Researcher: The target is ArsR, a DNA-binding transcriptional repressor from Pseudomonadota, and the binder is a nanobody. Residues are numbered sequentially along each chain as shown.
Target sequence: MDKNNALTAFSALSQETRLDVFRLLVKAGETGMSAGDIGDTLGVRQNTMSANLAILARSGLIRSKREGRSIRYLADMDGMRGLLAFLMEDCCGGQPELCQPVINELACVC
Starting nanobody: EVQLQASGGGFVQPGGSLRLSCAASGSTDNIISIGWFRQAPGKEREFVSAIHLGINSYSYYADSVKGRFTISRDNSKNTVYLQMNSLRAEDTATYYCAPDLDYADRDDDDYWGQGTQVTVSS

Computed backbone of the complex, before any changes:
Amino acid sequence: MDKNNALTAFSALSQETRLDVFRLLVKAGETGMSAGDIGDTLGVRQNTMSANLAILARSGLIRSKREGRSIRYLADMDGMRGLLAFLMEDCCGGQPELCQPVINELACVC
Amino acid sequence: EVQLQASGGGFVQPGGSLRLSCAASGSTDNIISIGWFRQAPGKEREFVSAIHLGINSYSYYADSVKGRFTISRDNSKNTVYLQMNSLRAEDTATYYCAPDLDYADRDDDDYWGQGTQVTVSS
Repeated sequence: MDKNNALTAFSALSQETRLDVFRLLVKAGETGMSAGDIGDTLGVRQNTMSANLAILARSGLIRSKREGRSIRYLADMDGMRGLLAFLMEDCCGGQPELCQPVINELACVC
Repeated sequence: EVQLQASGGGFVQPGGSLRLSCAASGSTDNIISIGWFRQAPGKEREFVSAIHLGINSYSYYADSVKGRFTISRDNSKNTVYLQMNSLRAEDTATYYCAPDLDYADRDDDDYWGQGTQVTVSS
């Protein structure tokens, strides 16, 4: 992920509703959620939800998949990995002890 | 507001190939994915394929076209392509390109636009 794409991703997350949507979809896992369910859960109207979903998806932070006639939305973990890798690219100037607490906080196991 | 225009249809023999184009005019900033859909006479409109427009380019296919059709996009031209190979008579339909959204209740011409006819016949 390059700097311009990282800035786009941060801009996408820098809004209350979009941050809430992203965190909700992280919790939903691979099952994902429909736009209607996201809006109902967060109390957001569908026209506003559609715009927010597009901003998040275009930035690479969420993706959609089709199930029949409907669309489900998921957190894009490849996109999140790319953003985090960009932030950690210069991993502590060769001082791993500075980065290790951050890495440990993100690990689900270890 | 974005306008999507499908083109590239025609007549082709079974086993032949065609490439469809979906040109976007206007801003695509509010579009997550562009999808291809088709409708044969007397049948319901069905999903064919879709592609994401963002940083990551994910592609999806209906089971009936997997391995025969390939969707792609040209980022510089806001154009999505559907390469259709090994065409069969069952692929005969009007093909539409539209935003890949929930469409269960959508039948308005503004959403679907004009299609392009694909006819597969001996």
All structures and binding effects here are computed estimates, not measurements, and only experiments could confirm them. The first mutant carries Thr28Ser in CDR1 and Asp102Ser in CDR3. How does it compare with the starting design?

Modeller: It ranks worse, so the starting design remains the best design so far. In that design, the backbone of Thr28 hydrogen-bonds to the target's Arg58, while the side chain of Asp102 packs against the target's Ser70 and hydrogen-bonds to the backbone of Ile71. With both serines in, the model no longer places either residue reliably. Serine is shorter than aspartate and uncharged, which may leave position 102 short of its partners, but the two swaps are not separated here.

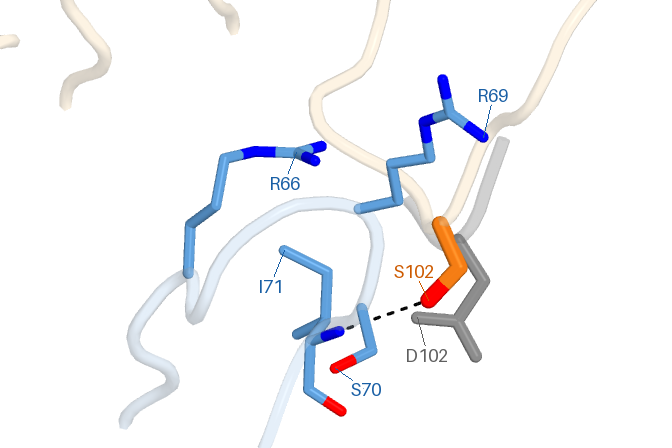
Asp102Ser near target residues Arg66, Arg69, Ser70 and Ile71, with the old side chain in gray, the new one in orange and the target's residues in blue. The close-ups each come from a single predicted structure, whose polar contacts are dashed; the text follows the consensus of the predictions, so the two can differ.

Researcher: Now three swaps in CDR3, again on the starting design: Leu101Thr, Asp102Glu and Arg106Ser. What happens?

Modeller: Hardly anything changes in the ranking, and the mutant is not carried forward. Leu101 used its backbone to hydrogen-bond to the target's Arg66; Thr101 only grazes Arg66 and Ile71. Glu102 still packs on Ile71 but loses the hydrogen bond Asp102 made there. Position 106 has no lasting target contact before or after. Nearby, the binder's Tyr103 trades its packing on Arg66 and Arg69 for packing and a hydrogen bond with the target's Gln46, and Phe37 lets go of Arg66. Gains and losses may simply offset each other.

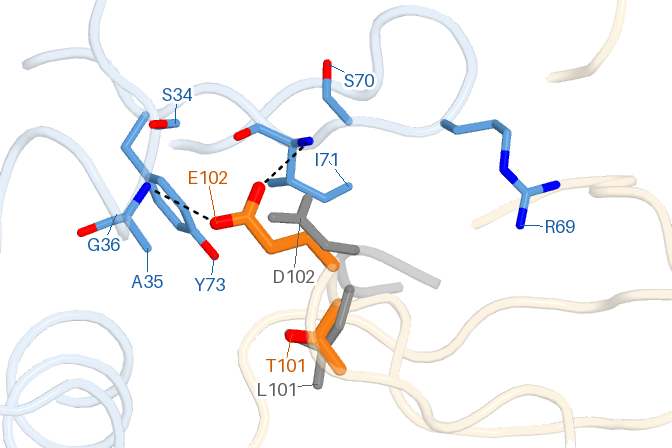
Leu101Thr and Asp102Glu beside the target's Arg69, Ser70, Ile71 and Tyr73, with Ser34, Ala35 and Gly36 also drawn.

Researcher: Moving to CDR2, what do Leu53Pro and Tyr58Leu do together on the starting design?

Modeller: The pair is predicted to be strongly damaging, so it is dropped. Leu53 was only brushing the target's Arg58. Tyr58 was doing more, packing on Arg63 and Asp76 and hydrogen-bonding to Asp76. The model finds no trustworthy placement for either new residue. Leucine has no polar group to offer Asp76, which could account for part of the loss, though proline at 53 may contribute too.

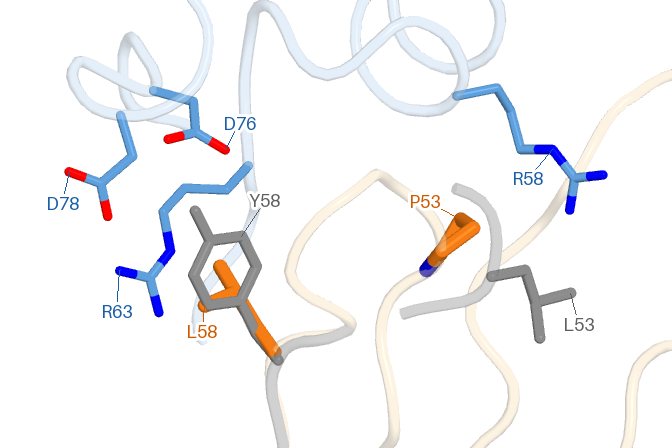
Tyr58Leu and Leu53Pro laid onto the earlier design's pose, near target residues Arg58, Arg63, Asp76 and Asp78.

Researcher: Gly54 also sits in CDR2. What if Gly54Asn is the only swap?

Modeller: The mutant ranks worse, and the starting design stays in place. Gly54 lies close to the target's Ala57 and Arg58 without making much of either, and the position of Asn54 is uncertain in the model. Since this swap stands alone, the drop belongs to it. A likely reason is size: glycine has no side chain, and asparagine must find room for one.

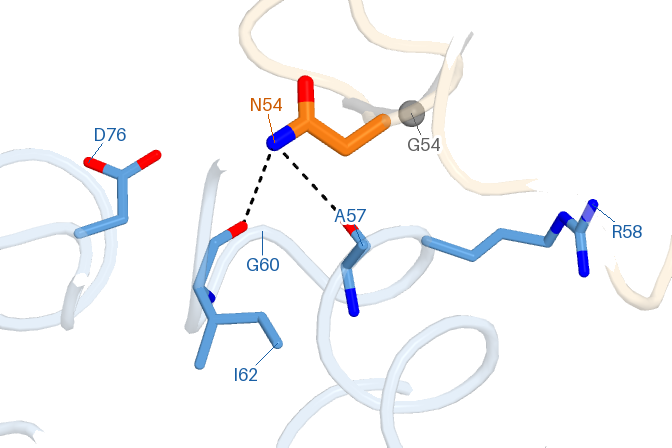
Gly54Asn near target residues Ala57, Arg58, Gly60, Ile62 and Asp76.

Researcher: One position along, Ile55Thr is tried alone. Does a more polar side chain suit that spot?

Modeller: Not according to the predictions: the modelled interaction gets much weaker, and the swap is rejected. Ile55 packs on the target's Asn5 and Ser59, and its backbone shares a hydrogen bond with the backbone of Arg58. None of this can be read with confidence once threonine is there. Threonine is smaller and less greasy than isoleucine, so it probably gives up packing.

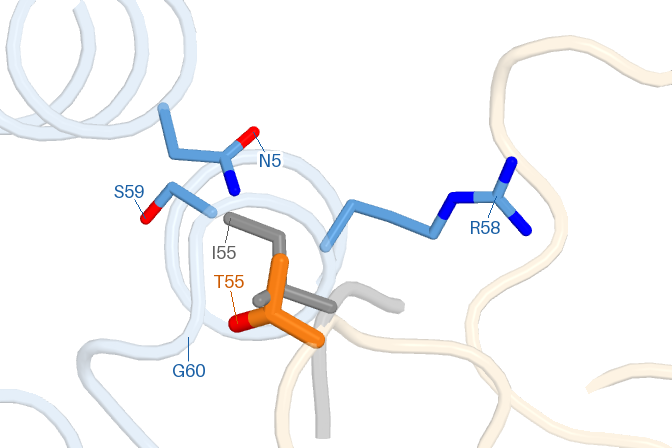
Ile55Thr laid onto the earlier design's pose, near target residues Asn5, Arg58, Ser59 and Gly60.

Researcher: Leu101Thr appeared earlier in a group. What does it do alone on the starting design?

Modeller: It is predicted to be tolerated, with a ranking about level, so the starting design is kept. Both Leu101 and Thr101 hydrogen-bond to the target's Arg66 through the backbone. That fits the result, because a contact made by the backbone need not depend much on the side chain. The one listed loss is elsewhere, where Phe37 stops packing on Arg66.

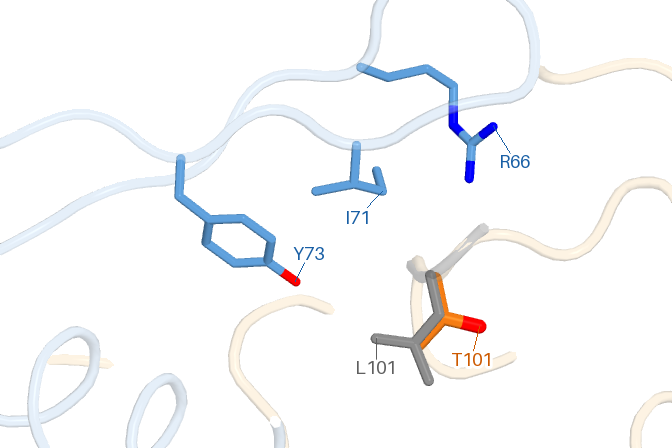
Leu101Thr near target residues Arg66, Ile71 and Tyr73.

Researcher: Next comes a mutant with Ser33Ala in CDR1, His52Asn in CDR2 and Asp102Glu in CDR3. Where does it land?

Modeller: It ranks better and becomes the best design so far, so all three swaps are carried forward. Position 33 grazes the target's Ser64 either way. Asn52 keeps His52's packing on Arg63 and its hydrogen bonds to Ser64, side chain and backbone, but no longer packs on Ser64. Glu102 keeps the hydrogen bond to the backbone of Ile71 and adds packing there, plus a hydrogen bond to Ser70. Tyr60 gains a hydrogen bond to the backbone of Arg66, while the backbone hydrogen bonds from Thr28, Ile31 and Ile55 to Arg58 disappear. Glutamate's extra length may help it reach both neighbors, but no single swap can claim the gain.

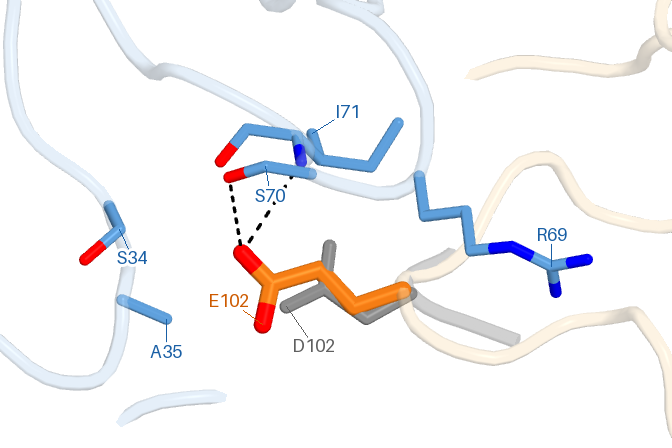
Asp102Glu near target residues Ser34, Ala35, Arg69, Ser70 and Ile71.

Researcher: On that new design, CDR2 receives Asn52Thr and Asn56Ser. How does the pair fare?

Modeller: Predicted binding is far weaker, and both asparagines stay. Asn52 packs on the target's Arg63 and hydrogen-bonds to Ser64, and Asn56 hydrogen-bonds to Asp76. Neither replacement settles into a reliable position. Threonine and serine are polar but lack asparagine's amide group, which may be what these contacts need. The predictions do not say which swap costs more.

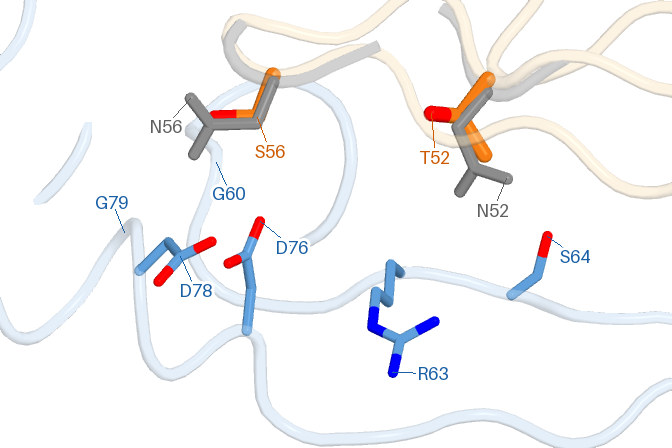
Asn56Ser and Asn52Thr laid onto the earlier design's pose, near target residues Gly60, Arg63, Ser64, Asp76, Asp78 and Gly79.

Researcher: What about two phenylalanines, Asp29Phe in CDR1 and Tyr58Phe in CDR2?

Modeller: Together they are predicted to be highly damaging, so the best design so far is unchanged. In it, Asp29 packs on the target's Arg58 and forms a salt bridge with it, along with a backbone hydrogen bond. Tyr58 packs on Arg63 and Asp76 and hydrogen-bonds to Asp76 and Asp78. Phenylalanine can supply neither the charge at 29 nor the hydroxyl at 58, a plausible cause of the fall. The new contacts are too uncertain to divide the blame.

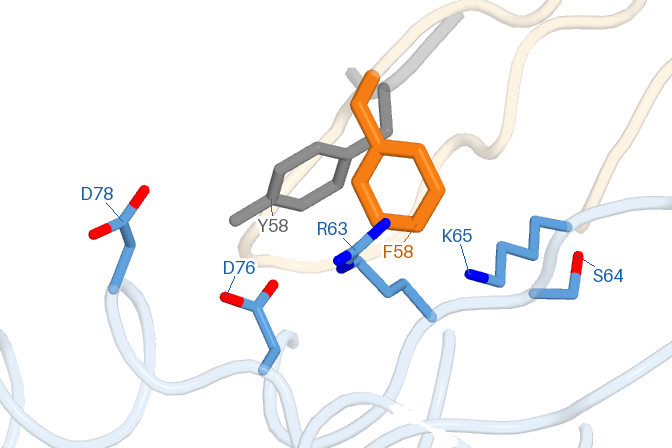
Tyr58Phe laid onto the earlier design's pose, near target residues Arg63, Ser64, Lys65, Asp76 and Asp78.

Researcher: The next mutant changes one residue in each CDR: Ile32Phe, Gly54Tyr and Asp100Arg. What is the verdict?

Modeller: It ranks far worse and is set aside. Ile32 packs into a patch made by the target's Leu53, Ala54, Ala57 and Tyr73; Gly54 skims Ala57 and Arg58; Asp100 forms a salt bridge with Arg66. The model cannot settle any of the three replacements. Asp100Arg puts a positive charge where a negative one faced an arginine, so repulsion is a reasonable suspect, though the two bulkier side chains may matter as well.

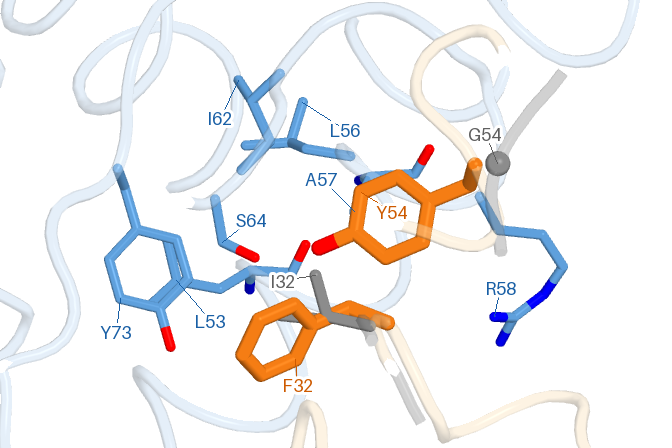
Ile32Phe and Gly54Tyr laid onto the earlier design's pose, near target residues Leu53, Leu56, Ala57, Arg58, Ile62, Ser64 and Tyr73.

Researcher: Suppose Ile32 becomes leucine instead, alongside Asn52Asp. Does this pair do any better against the best design so far?

Modeller: No, the modelled interaction again gets much weaker, and neither swap is kept. The contacts at stake are Ile32's packing on Leu53, Ala54, Ala57 and Tyr73, and Asn52's contacts with Arg63 and Ser64. Neither new residue has a dependable placement. The contacts do not explain the size of the drop: leucine is as greasy as isoleucine, and an acid near Arg63 is not an obvious problem.

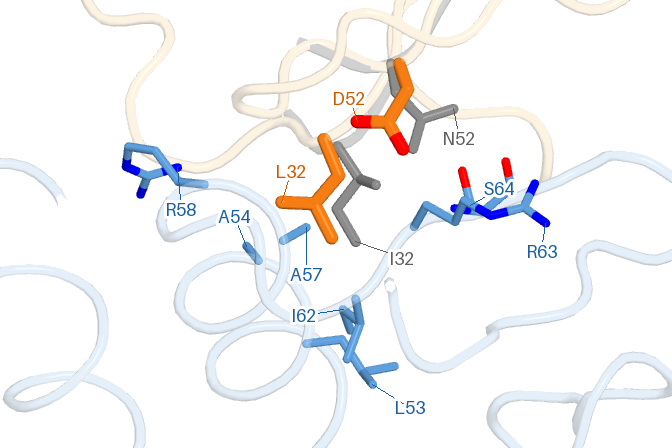
Ile32Leu and Asn52Asp laid onto the earlier design's pose, near target residues Leu53, Ala54, Ala57, Arg58, Ile62, Arg63 and Ser64.

Researcher: Leu101Thr returns, now paired with Tyr103Gly in CDR3. What do the predictions say?

Modeller: The pair is predicted to be advantageous. It becomes the best design so far, carrying Thr101 and Gly103 forward. Position 101 keeps its backbone hydrogen bond to the target's Arg66, and position 103 merely touches Arg69 before and after. Tyr60 even loses its hydrogen bond to the backbone of Arg66, so the contacts do not explain the improvement. Leu101Thr alone was neutral in the starting design, which hints that Tyr103Gly matters more, but that swap was never tested by itself.

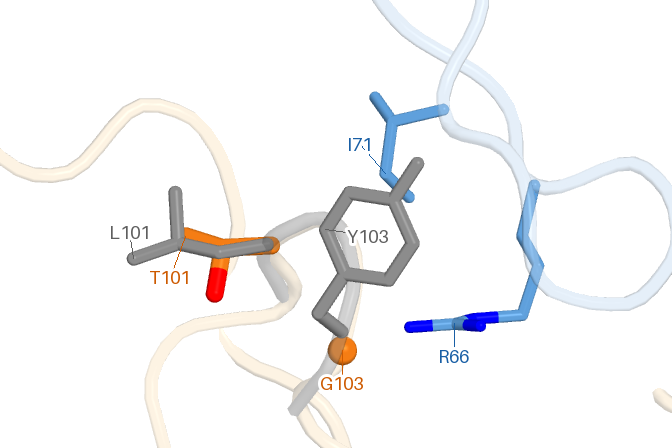
Leu101Thr and Tyr103Gly near target residues Arg66 and Ile71.

Researcher: With threonine now at 101, what does Thr101Asp do?

Modeller: It ranks about the same, so Thr101 stays. The backbone hydrogen bond to the target's Arg66 survives, again consistent with a position where the side chain counts for little. Around it, Glu102 gains a hydrogen bond to Tyr73 but stops packing on Ser70, and Asp105 loses its salt bridge with Arg69.

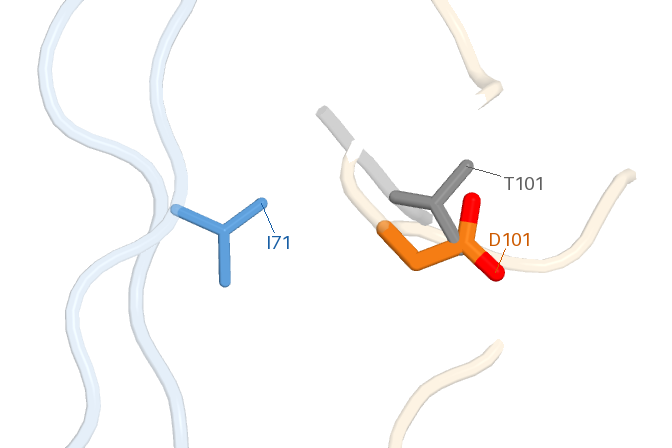
Thr101Asp near the target's Ile71.

Researcher: Thr28Pro in CDR1 and Asp100Gly in CDR3 come next. How does the double mutant rank?

Modeller: Far worse, and it goes no further. Thr28 hydrogen-bonds to the target's Arg58 through its backbone, and Asp100 has its salt bridge with Arg66. Glycine has no side chain with which to make that bridge, so its loss is a likely contributor. Proline's stiff backbone could also disturb position 28, and the model places neither residue securely.

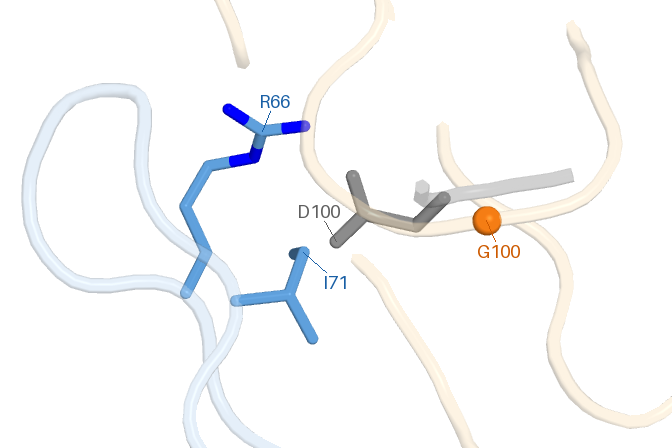
Asp100Gly laid onto the earlier design's pose, near target residues Arg66 and Ile71.

Researcher: Asp100Gly also appears with Tyr58Trp. Does that combination hold up?

Modeller: It does not: predicted binding is much weaker, and the best design so far stands. Tyr58 now packs only on the target's Arg63, having lost its earlier contacts with Asp76. Tryptophan is larger, and its placement is unclear. Glycine once more removes the acid that pairs with Arg66, which probably hurts, but how much tryptophan adds is unknown.

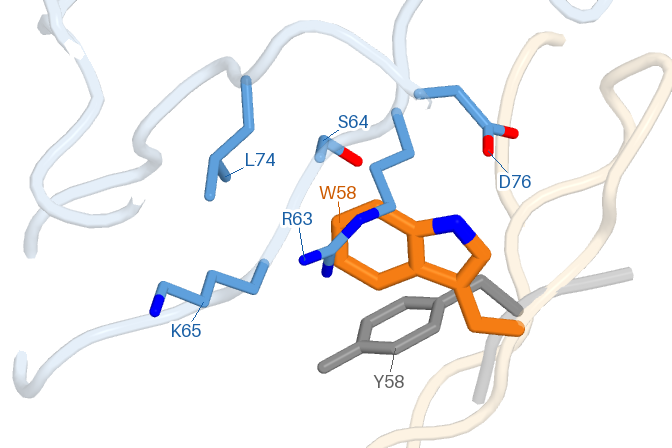
Tyr58Trp laid onto the earlier design's pose, near target residues Arg63, Ser64, Lys65, Leu74 and Asp76.

Researcher: What follows from Gly54Val, Asn56Lys and Gly103Leu together?

Modeller: A large drop in the ranking, so none of them is adopted. Gly54 lies lightly against the target's Ala57 and Arg58, Asn56 hydrogen-bonds to Asp76, and Gly103 barely meets Arg69. All three replacements are bulkier, and crowding is one possible reason. Lysine's charge should not in itself offend Asp76, and the model gives no firm contacts to settle the matter.

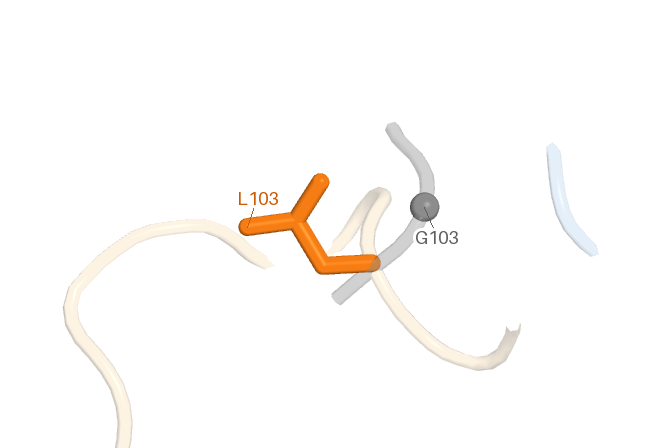
Gly103Leu laid onto the earlier design's pose, with no target residue close enough to be drawn.

Researcher: And Tyr58His, as a single swap on the best design so far?

Modeller: This one ranks better and is carried forward. Tyr58 was packing only on the target's Arg63; His58 packs on both Arg63 and Asp76 and hydrogen-bonds to Asp76. Ile55 gives up its packing on Ser59 in exchange. Histidine is a smaller, polar ring that can carry a positive charge, which should suit an acidic neighbor. Because the swap is alone, the predicted gain is its own.

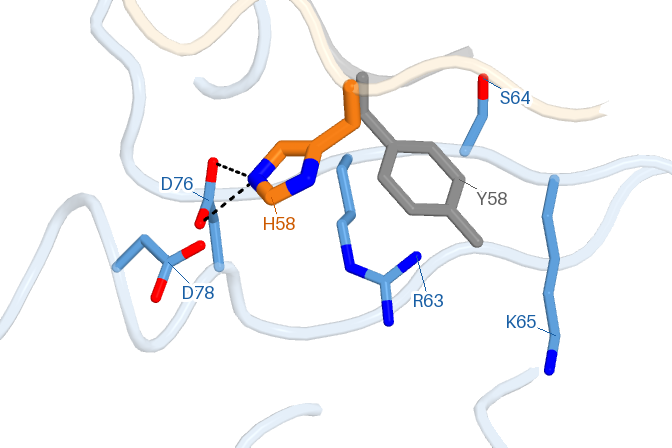
Tyr58His near target residues Arg63, Ser64, Lys65, Asp76 and Asp78.

Researcher: Which design stands at the end, and how does it compare with the start?

Modeller: The Tyr58His mutant is the best overall. It also carries Ser33Ala, His52Asn, Leu101Thr, Asp102Glu and Tyr103Gly, and it ranks far better than the starting design. The model is only moderately confident in its interface.
Final nanobody: EVQLQASGGGFVQPGGSLRLSCAASGSTDNIIAIGWFRQAPGKEREFVSAINLGINSHSYYADSVKGRFTISRDNSKNTVYLQMNSLRAEDTATYYCAPDTEGADRDDDDYWGQGTQVTVSS

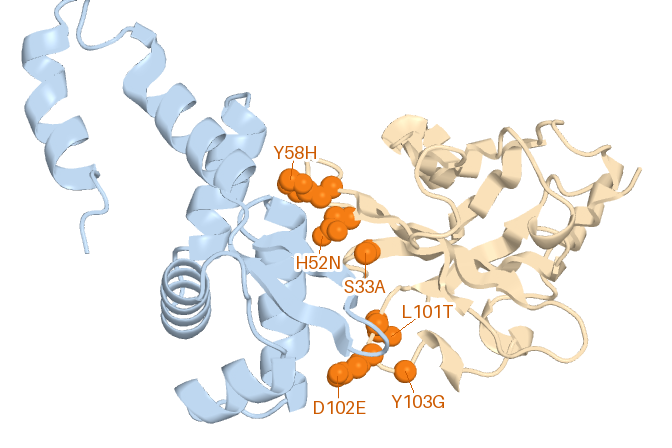
The whole final complex, with the target in pale blue, the binder in pale orange and the side chains that differ from the start as orange spheres.

Researcher: So what does this target want from a binder?

Modeller: The predictions favor a binder that matches a strongly charged surface while keeping a greasy anchor at each end of its reach. For the anchors, they favor isoleucine at 55, where threonine alone is very costly, and at 32, facing Leu53, Ala54, Ala57 and Tyr73. The case at 32 is less certain, since phenylalanine and leucine were tried only in company.

The target's arginines call for acids. Asp100 pairs with Arg66, and every mutant that lost it fell far, though always with other swaps. Glu44 and Asp105 pair with Arg69 in the final model, but neither was varied. At 102, an acid that reaches Ser70 and Ile71 looks useful, with glutamate present in the best design.

Near the target's Asp76, a compact polar ring at 58 is favored. Histidine is the clearest gain, while leucine, phenylalanine and tryptophan all appeared in failing combinations. Asparagine looks right at 56, and also at 52, beside Arg63 and Ser64, though the evidence for both comes from grouped swaps.

Position 54 is best left as glycine: asparagine alone ranks worse, and larger residues appeared only in mutants that fell far. Position 101 is forgiving, since its contact comes from the backbone. Glycine at 103 is compatible with the best design, but its own effect is unproven. What to avoid, then, is bulk at 54, lost packing at 55 and, more tentatively, a missing or reversed charge at 100.